Q: A lysine stands beside a patch of phenylalanines on the target, a YbjN domain-containing protein. How does a 68-residue minibinder meet that site?

Target: MKYSNLMKERIRRVRVLFKELGYDILEGEKNADTYSAGFADSKGFQSAFFIDMDSKFLEIAFTFGFSSKLTGFIRKRLEEMLKICYEFGCYMNLEKNNGEITFSIFTKLYFSGLNYYSLRDTVNDFRECIDALKELLDIQNF

Starting binder: KSVGILYEIPNLTPFERRVMEEALEEAERIIDESTDSPEETVRRAREAVERISREYGVDLSGIHILIV

The predicted pose of the binder on its target:
Amino acid sequence: MKYSNLMKERIRRVRVLFKELGYDILEGEKNADTYSAGFADSKGFQSAFFIDMDSKFLEIAFTFGFSSKLTGFIRKRLEEMLKICYEFGCYMNLEKNNGEITFSIFTKLYFSGLNYYSLRDTVNDFRECIDALKELLDIQNF
Amino acid sequence: KSVGILYEIPNLTPFERRVMEEALEEAERIIDESTDSPEETVRRAREAVERISREYGVDLSGIHILIV
């Protein structure tokens, strides 16, 4: 499979910007129309980004999985989780596959507005969203 | 009260993914088979995850065992 010149340049540019922000790029996966890669800092944060050939934006995603025993726990917190995502300019998706439930937090940044500062701010807001969600989800109900 | 697992899904190598899957399976087995208190069940499941992490040298800090 071969990416267009535009796609190749977008991949190169995004990888450079993440590295300039101090992230390590984890080996990417190339599919027909999509490039994906992980990015991580030295303190243990790890997430992924995606570039689709036909898309005008870079997408960044973080995903949680959980056992079905936590369905009620998550359902009780869905409204607050949505409010947190809204506060930080993020969105979420919930999926169920083979008894495993996942929810993903996403944000996007249009290539027309992509630069060091916009990526920095987008990633920082995204990380704050994840931190707030982790705080909400790590609270034990005892 | 019950015990469940919430985990982060990072970009892992195939080896690291297999180790994570082993840890998740073992933690789930401990949770399912336990007759102990929820707190003791969590402690035992966390200990198992830590043991597997050390055995294979894979960071499994993204696995969270919760009481709900």
């Amino acid at each position: 499979m071969k990416y267009s010149n535009l796609m190749k340049e977008r991949i190169r540019r995004v990888r450079v910007l993440f590295k300039e922000l101090g992230y390590d790029i984890l080996e990417g996966e190339k599919n027909a129309d999509t490039y994906s890669a992980g990015f991580a800092d030295s303190k243990g944060f790890q997430s992924a980004f995606f570039i689709d050939m036909d898309s005008k934006f870079l997408e960044i995603a973080f995903t949680f999985g959980f056992s079905s025993k936590l369905t009620g726990f998550i359902r009780k917190r869905l409204e607050e989780m949505l409010k947190i995502c809204y506060e930080f300019g993020c969105y979420m998706n919930l999926e169920k596959n083979n008894g495993e439930i996942t929810f993903s937090i996403f944000t996007k940044l249009y290539f027309s507005g992509l630069n060091y500062y916009s990526l920095r701010d987008t990633v920082n807001d995204f990380r704050e969203c994840i931190d707030a969600l982790k705080e909400l989800l790590d609270i034990q109900n005892f | 009260k019950s015990v469940g697992i919430l985990y982060e899904i990072p970009n892992l190598t195939p080896f690291e993914r297999r180790v994570m899957e082993e840890a998740l399976e073992e933690a789930e087995r401990i949770i399912d088979e336990s007759t102990d208190s929820p707190e003791e069940t969590v402690r035992r499941a966390r200990e198992a995850v830590e043991r597997i992490s050390r055995e294979y040298g894979v960071d499994l800090s993204g696995i969270h065992i919760l009481i709900v």

A: Binder residues 5 to 9 form a strand that pairs with the target's strand through backbone hydrogen bonds to Thr63, Gly65 and Ser67. The lysine, Lys134, lies on a nearby target helix. All structures and binding effects here are computed, and no binder has been made or tested.

Q: What does Glu8Ala do in the binder's pairing strand?

A: It is predicted to impair binding. Glu8 rests against the target's Phe62 and Phe64 and forms a salt bridge with Lys134. Alanine keeps only Phe62, so both length and charge probably matter. The starting design remains the current lead.

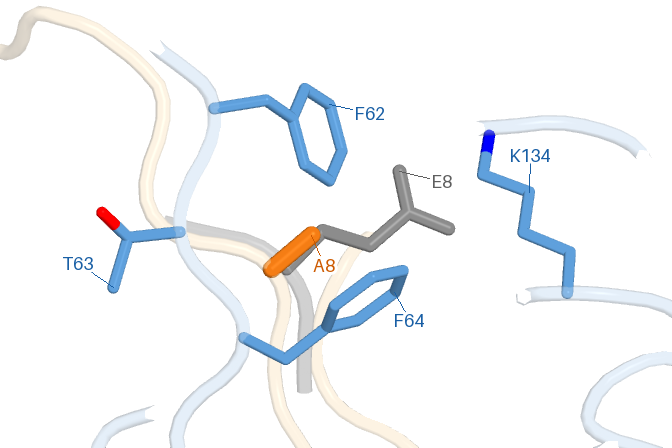
Glu8Ala near the target's Phe62, Phe64 and Lys134, with the old side chain gray, the new one orange and target residues blue. Dashes in these pictures mark polar contacts in a single prediction; only those that persist from model to model count as bonds in the text.

Q: And Asn11Thr/Leu66Met?

A: Predicted affinity is higher, and the pair is carried forward. Thr11, in the loop after the strand, keeps asparagine's contact with the target's Gly38 and its backbone hydrogen bond to Gln46. Met66, on the binder's second strand, meets the target's Phe73 as leucine does. Such similar contacts leave the gain unexplained.

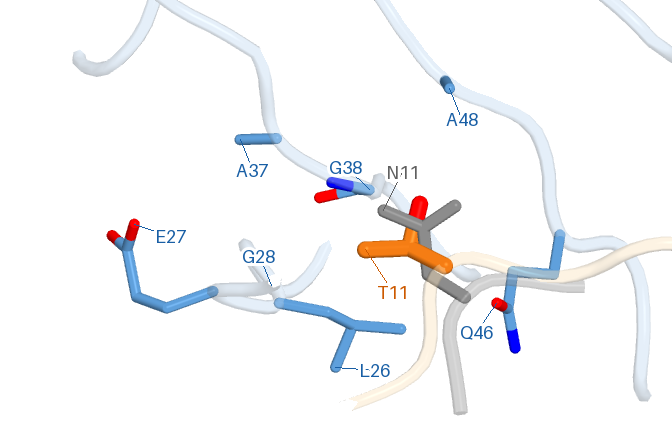
Asn11Thr near the target's Ala37, Gly38 and Gln46.

Q: How does Thr11Phe/Arg17Ala/Asp36Ala/Val42Ala fare?

A: It is predicted to be harmless but no help, and is not kept. Phe11 spreads over the target's Gly28, Ser36, Ala37, Gly38 and Ala48, while Ala17 gives up a salt bridge to the target's Glu29. These effects may cancel. Binder positions 36 and 42 make no lasting contact.

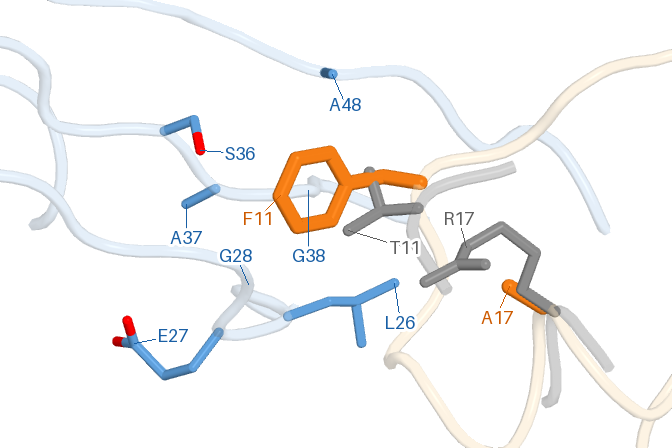
Thr11Phe/Arg17Ala with the target's Gly28, Ser36, Gly38 and Ala48.

Q: What about Thr11Trp/Val42Ala?

A: Predicted affinity is about the same, so the current lead stays. Tryptophan covers much the same patch and reaches the target's Leu26. The small residues there evidently leave room for a ring, though added contact alone does not ensure a gain.

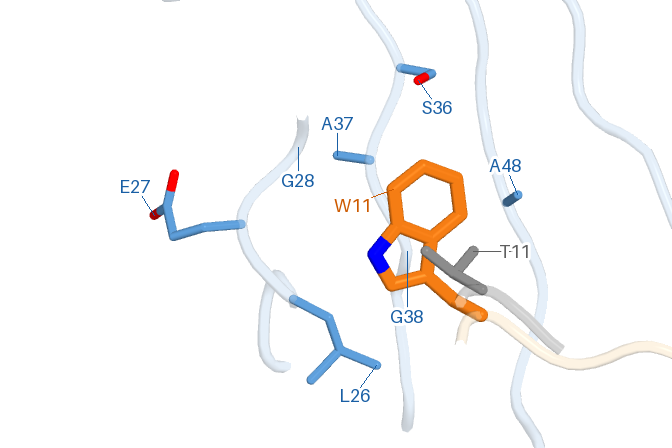
Thr11Trp with the target's Leu26, Ala37, Gly38 and Ala48.

Q: Does Ser2Thr, near the binder's N-terminus, matter?

A: It is expected neither to help nor to hurt, and is dropped. Serine only grazes the target's Lys69, whereas threonine settles against it, but binder Ile5 loses its packing on the target's Ser67.

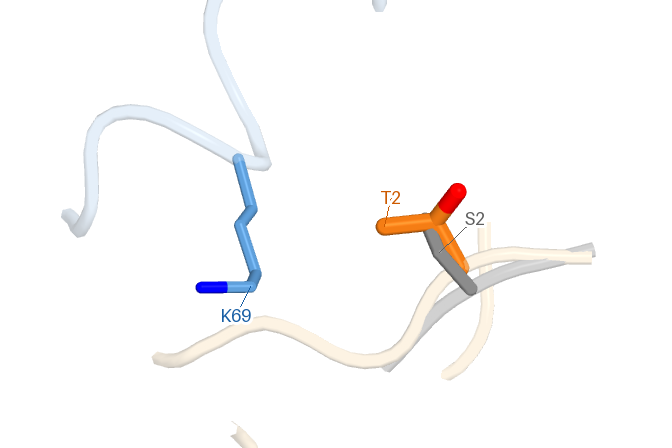
Ser2Thr beside the target's Lys69.

Q: The next step is Ile9Val/Thr11Phe/Leu12Met/Glu21Arg. What happens?

A: It outperforms the current lead in silico and replaces it. Phe11 covers the target's patch from Leu26 to Ala48. Arg21, on the binder's first helix, reverses a charge and gains a salt bridge to the target's Glu100, and binder Glu28 pairs with the target's Lys69. Val9 holds the target's Thr63 as isoleucine does, and Met12 has no steady partner. The ring and salt bridges are plausible contributors, but this step cannot separate them.

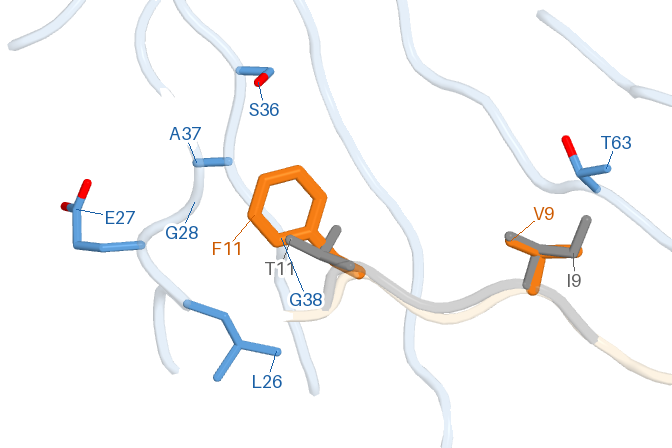
Thr11Phe/Ile9Val with the target's Leu26, Ala37, Gly38 and Thr63.

Q: And Met20Gln, in that same helix?

A: This change is predicted to improve binding and joins the current lead. Neither side chain has a steady target contact, so the effect is presumably indirect. Binder Tyr7 now leans on the target's Glu100, and Pro10 on Gln46 and Phe62. Meanwhile, Phe11 loses the target's Ser36, and Arg17 its bridge to Glu29.

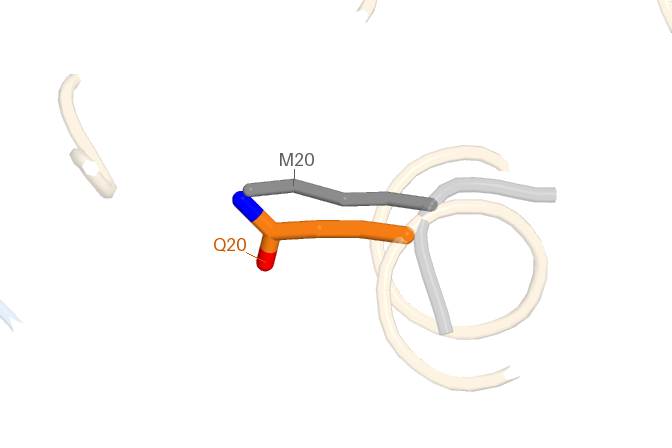
Met20Gln, with no target residue close enough to be drawn.

Q: What comes of Val3Lys/Glu28Asp?

A: The pair is expected to hurt and is left behind. Binder Asp28 forms a salt bridge with the target's Lys69, which Glu28 only brushes in the current lead. Lys3 puts a positive charge near that same lysine, and Ile5 loses packing on the target's Ser67. Either might outweigh the bridge.

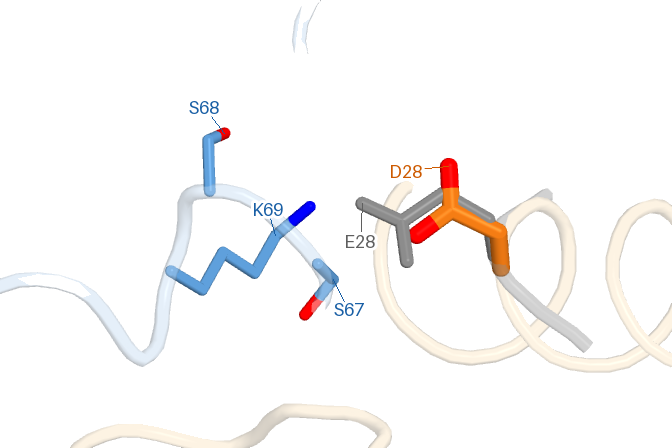
Glu28Asp near the target's Ser67, Ser68 and Lys69.

Q: How about Val9Ile/Phe11Tyr?

A: Predicted binding is essentially unchanged, and the current lead stands. Tyrosine keeps most of the ring's packing, loses the target's Gly28 and hydrogen-bonds to the backbone of Glu27. Ile9 meets the target's Thr63 as valine does.

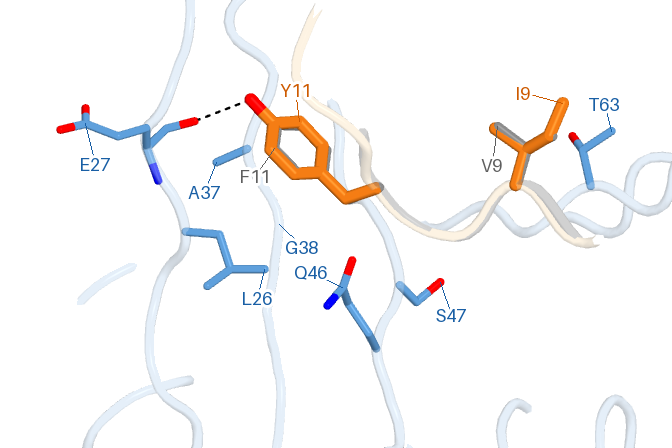
Phe11Tyr/Val9Ile with the target's Leu26, Glu27, Gly38 and Thr63.

Q: What does Leu6Lys/Glu8Gln do?

A: Predicted affinity is far lower, so neither is kept. Leu6 nestles among the target's Phe66, Leu137 and Ile139. Lysine reaches the backbone of Leu137 but brings a charge into these oily surroundings, which is probably costly. Gln8 reduces the salt bridge with the target's Lys134 to a hydrogen bond.

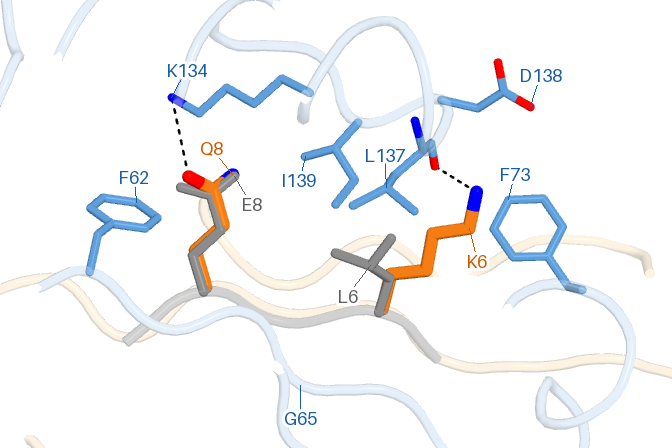
Leu6Lys/Glu8Gln with the target's Phe62, Phe73, Lys134, Leu137 and Ile139.

Q: And Val3Glu/Phe11Asn?

A: It underperforms badly in silico and is discarded. Of the target patch under Phe11, asparagine retains only Gly38, and binder Ile5, Tyr7 and Pro10 also lose packing. Glu3, like valine, hardly reaches the target's Lys69. Losing the ring is the likelier cause, though threonine roughly matches rings in earlier backgrounds.

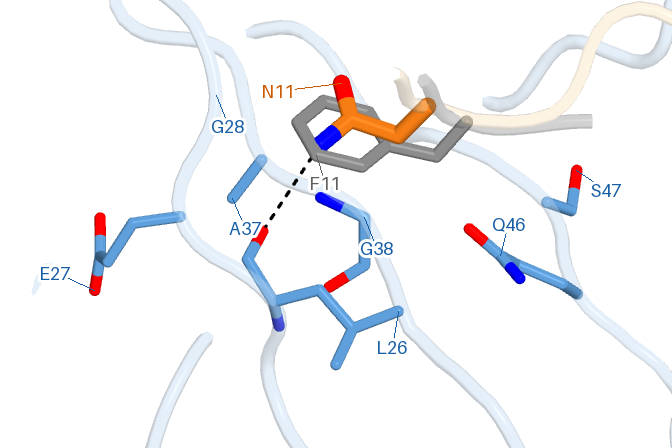
Phe11Asn with the target's Leu26, Glu27, Gly28 and Gly38.

Q: What follows from Tyr7Leu/Glu8Ala?

A: Together they are predicted to be very harmful, and the current lead stays. Leu7 preserves the backbone pairing with the target's Gly65 but loses tyrosine's packing and hydrogen bond with Glu100. Arg21's bridge to that glutamate also goes, and Ala8 cannot pair with the target's Lys134. Polar anchors thus disappear on both faces of the strand.

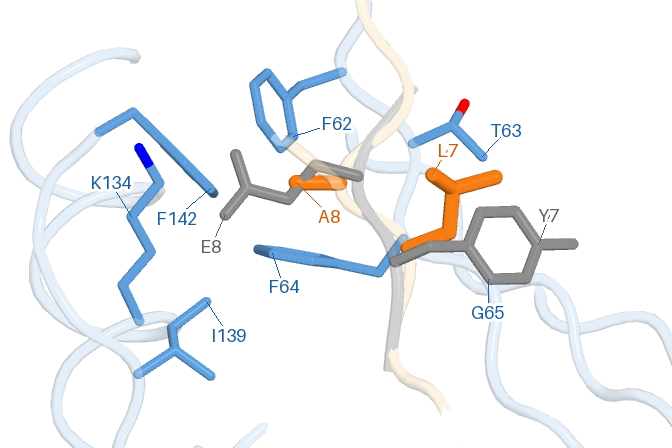
Tyr7Leu/Glu8Ala with the target's Phe62, Phe64, Gly65 and Lys134.

Q: How does Ile5Ala/Leu6Phe/Glu8Asn/Asp32Glu turn out?

A: It is predicted to impair binding severely and is set aside. No reliable bound arrangement emerges, so the new contacts are unknown. In the current lead, these positions hold the target's Ser67, the hydrophobic patch around Phe66, Lys134 and Lys69, respectively. Disturbing them together may unseat the strand.

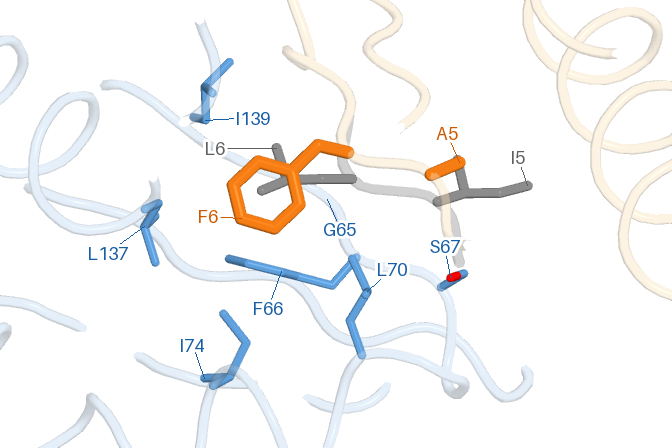
Leu6Phe/Ile5Ala near the target's Phe66, Ser67, Leu137 and Ile139.

Q: What about Arg21His alone?

A: Predicted affinity is lower, and arginine stays. Histidine, shorter and mostly uncharged, loses the salt bridge to the target's Glu100 and finds no other partner. This suggests that arginine's reach and charge both suit the position.

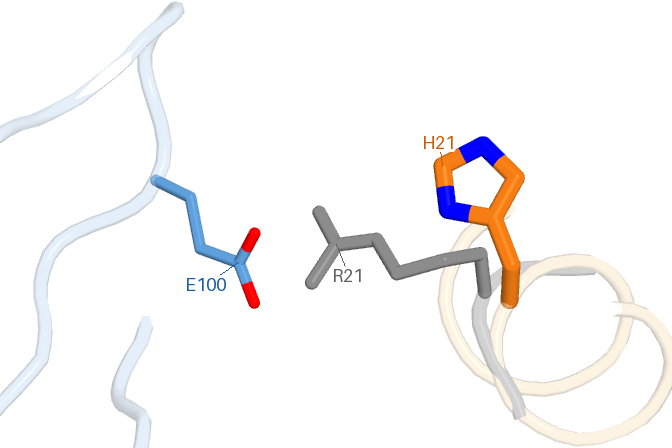
Arg21His beside the target's Glu100.

Q: And Val3Asp/Tyr7Asn/Glu8Arg/His64Val?

A: This set is expected to hurt greatly and is not adopted. The model cannot place the binder with confidence. The changes remove the tyrosine that meets the target's Glu100, replace the histidine that touches Ile139, and put a positive charge where Glu8 pairs with Lys134. Repulsion is plausible, but no single change can be blamed.

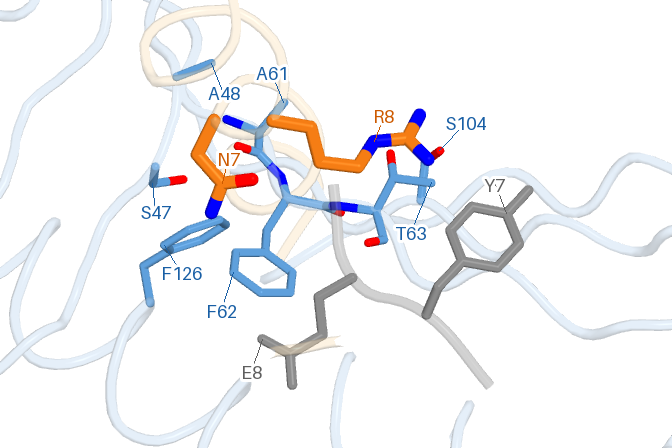
Glu8Arg/Tyr7Asn, laid onto the earlier design's pose, near the target's Ala61, Phe62 and Thr63.

Q: What is the result of Gly4Ser/Ile5Val/Tyr7Gln/Glu28Gln?

A: It underperforms the current lead by a wide margin in silico and is dropped. Ser4 gains contact with the target's Leu70, but Val5 keeps only the backbone pairing with Ser67. Gln7 loses the target's Glu100, as does Arg21, while Gln28 still just skims Lys69. Strand pairing survives, so it appears insufficient without side-chain support.

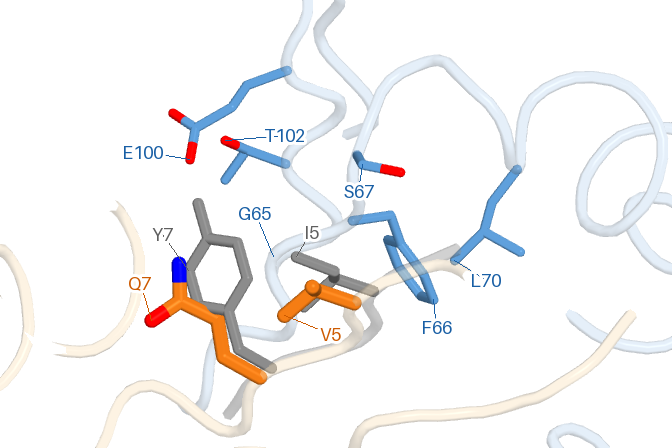
Tyr7Gln/Ile5Val with the target's Gly65, Ser67 and Glu100.

Q: How does Glu8Ile/Val9Ile do?

A: The pair is predicted to be harmful and is not retained. Ile8 still lies against the target's Phe62 and Phe64 but offers Lys134 no charge, suggesting that hydrophobic contact cannot replace the bridge. Ile9 keeps the target's Thr63, although neighboring Pro10 loses its packing.

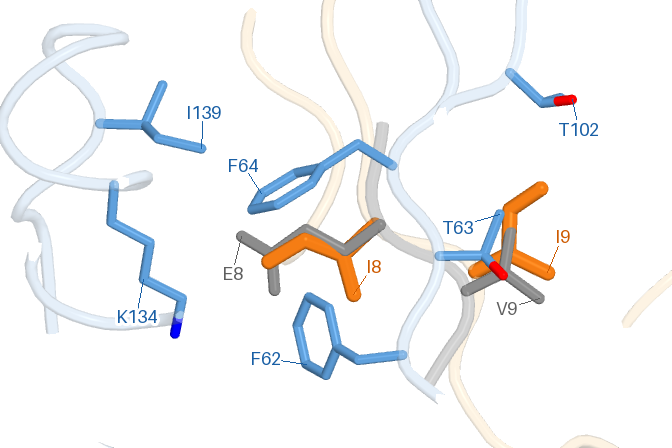
Glu8Ile/Val9Ile with the target's Phe62, Thr63, Phe64 and Lys134.

Q: And Val9Ile/Val42Ala?

A: Predicted affinity is lower, leaving the current lead in place. Ile9 keeps valine's contacts, and position 42, on the binder's second helix, stays off the interface, so local contacts do not explain the loss. Arg21's bridge to the target's Glu100 disappears, perhaps through a small shift. Each change also occurs in a neutral step, so neither is clearly responsible.

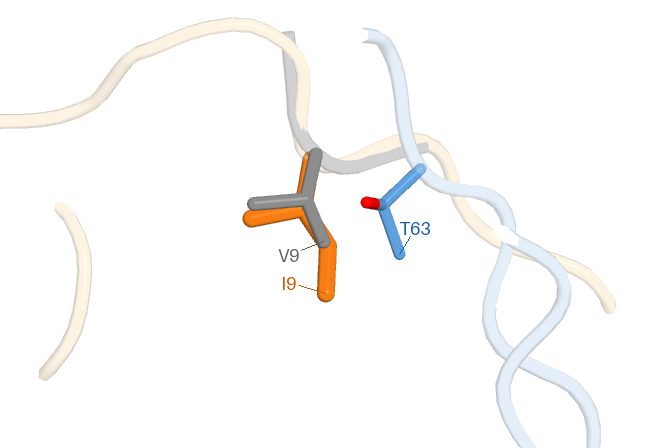
Val9Ile beside the target's Thr63.

Q: Which design is best overall?

A: The one carrying Ile9Val/Asn11Phe/Leu12Met/Met20Gln/Glu21Arg/Leu66Met. It far outperforms the start in silico, with a confidently predicted interface.

Final binder: KSVGILYEVPFMTPFERRVQREALEEAERIIDESTDSPEETVRRAREAVERISREYGVDLSGIHIMIV

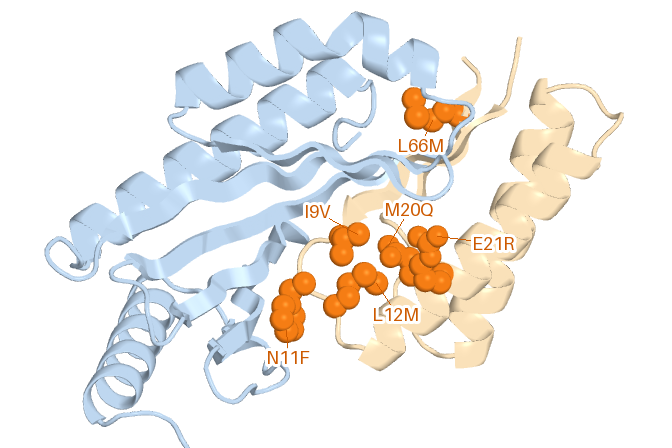
The final complex, with the target pale blue, the binder pale orange and side chains that differ from the start as orange spheres.

Q: What does this target want from a binder?

A: The predictions favor a strand paired with the target's Thr63, Gly65 and Ser67, supported by matching side chains. They favor isoleucine at binder position 5, leucine at 6 for the hydrophobic patch, tyrosine at 7 for Glu100, glutamate at 8 for Lys134 and, tentatively, valine at 9. Position 11 suits phenylalanine or tyrosine over the target's Gly38 and its neighbors. Single changes support Glu8, Arg21 and the indirectly acting Gln20 most directly. At the edge, binder Met66 and Val68 cover the target's Phe73, and Asp32 pairs with Lys69.

The predictions disfavor losing the negative charge at binder position 8 or trading Arg21 for histidine. On evidence from combined changes, they also argue against a charge at 6, replacing Tyr7 with a smaller residue, and returning position 11 to asparagine.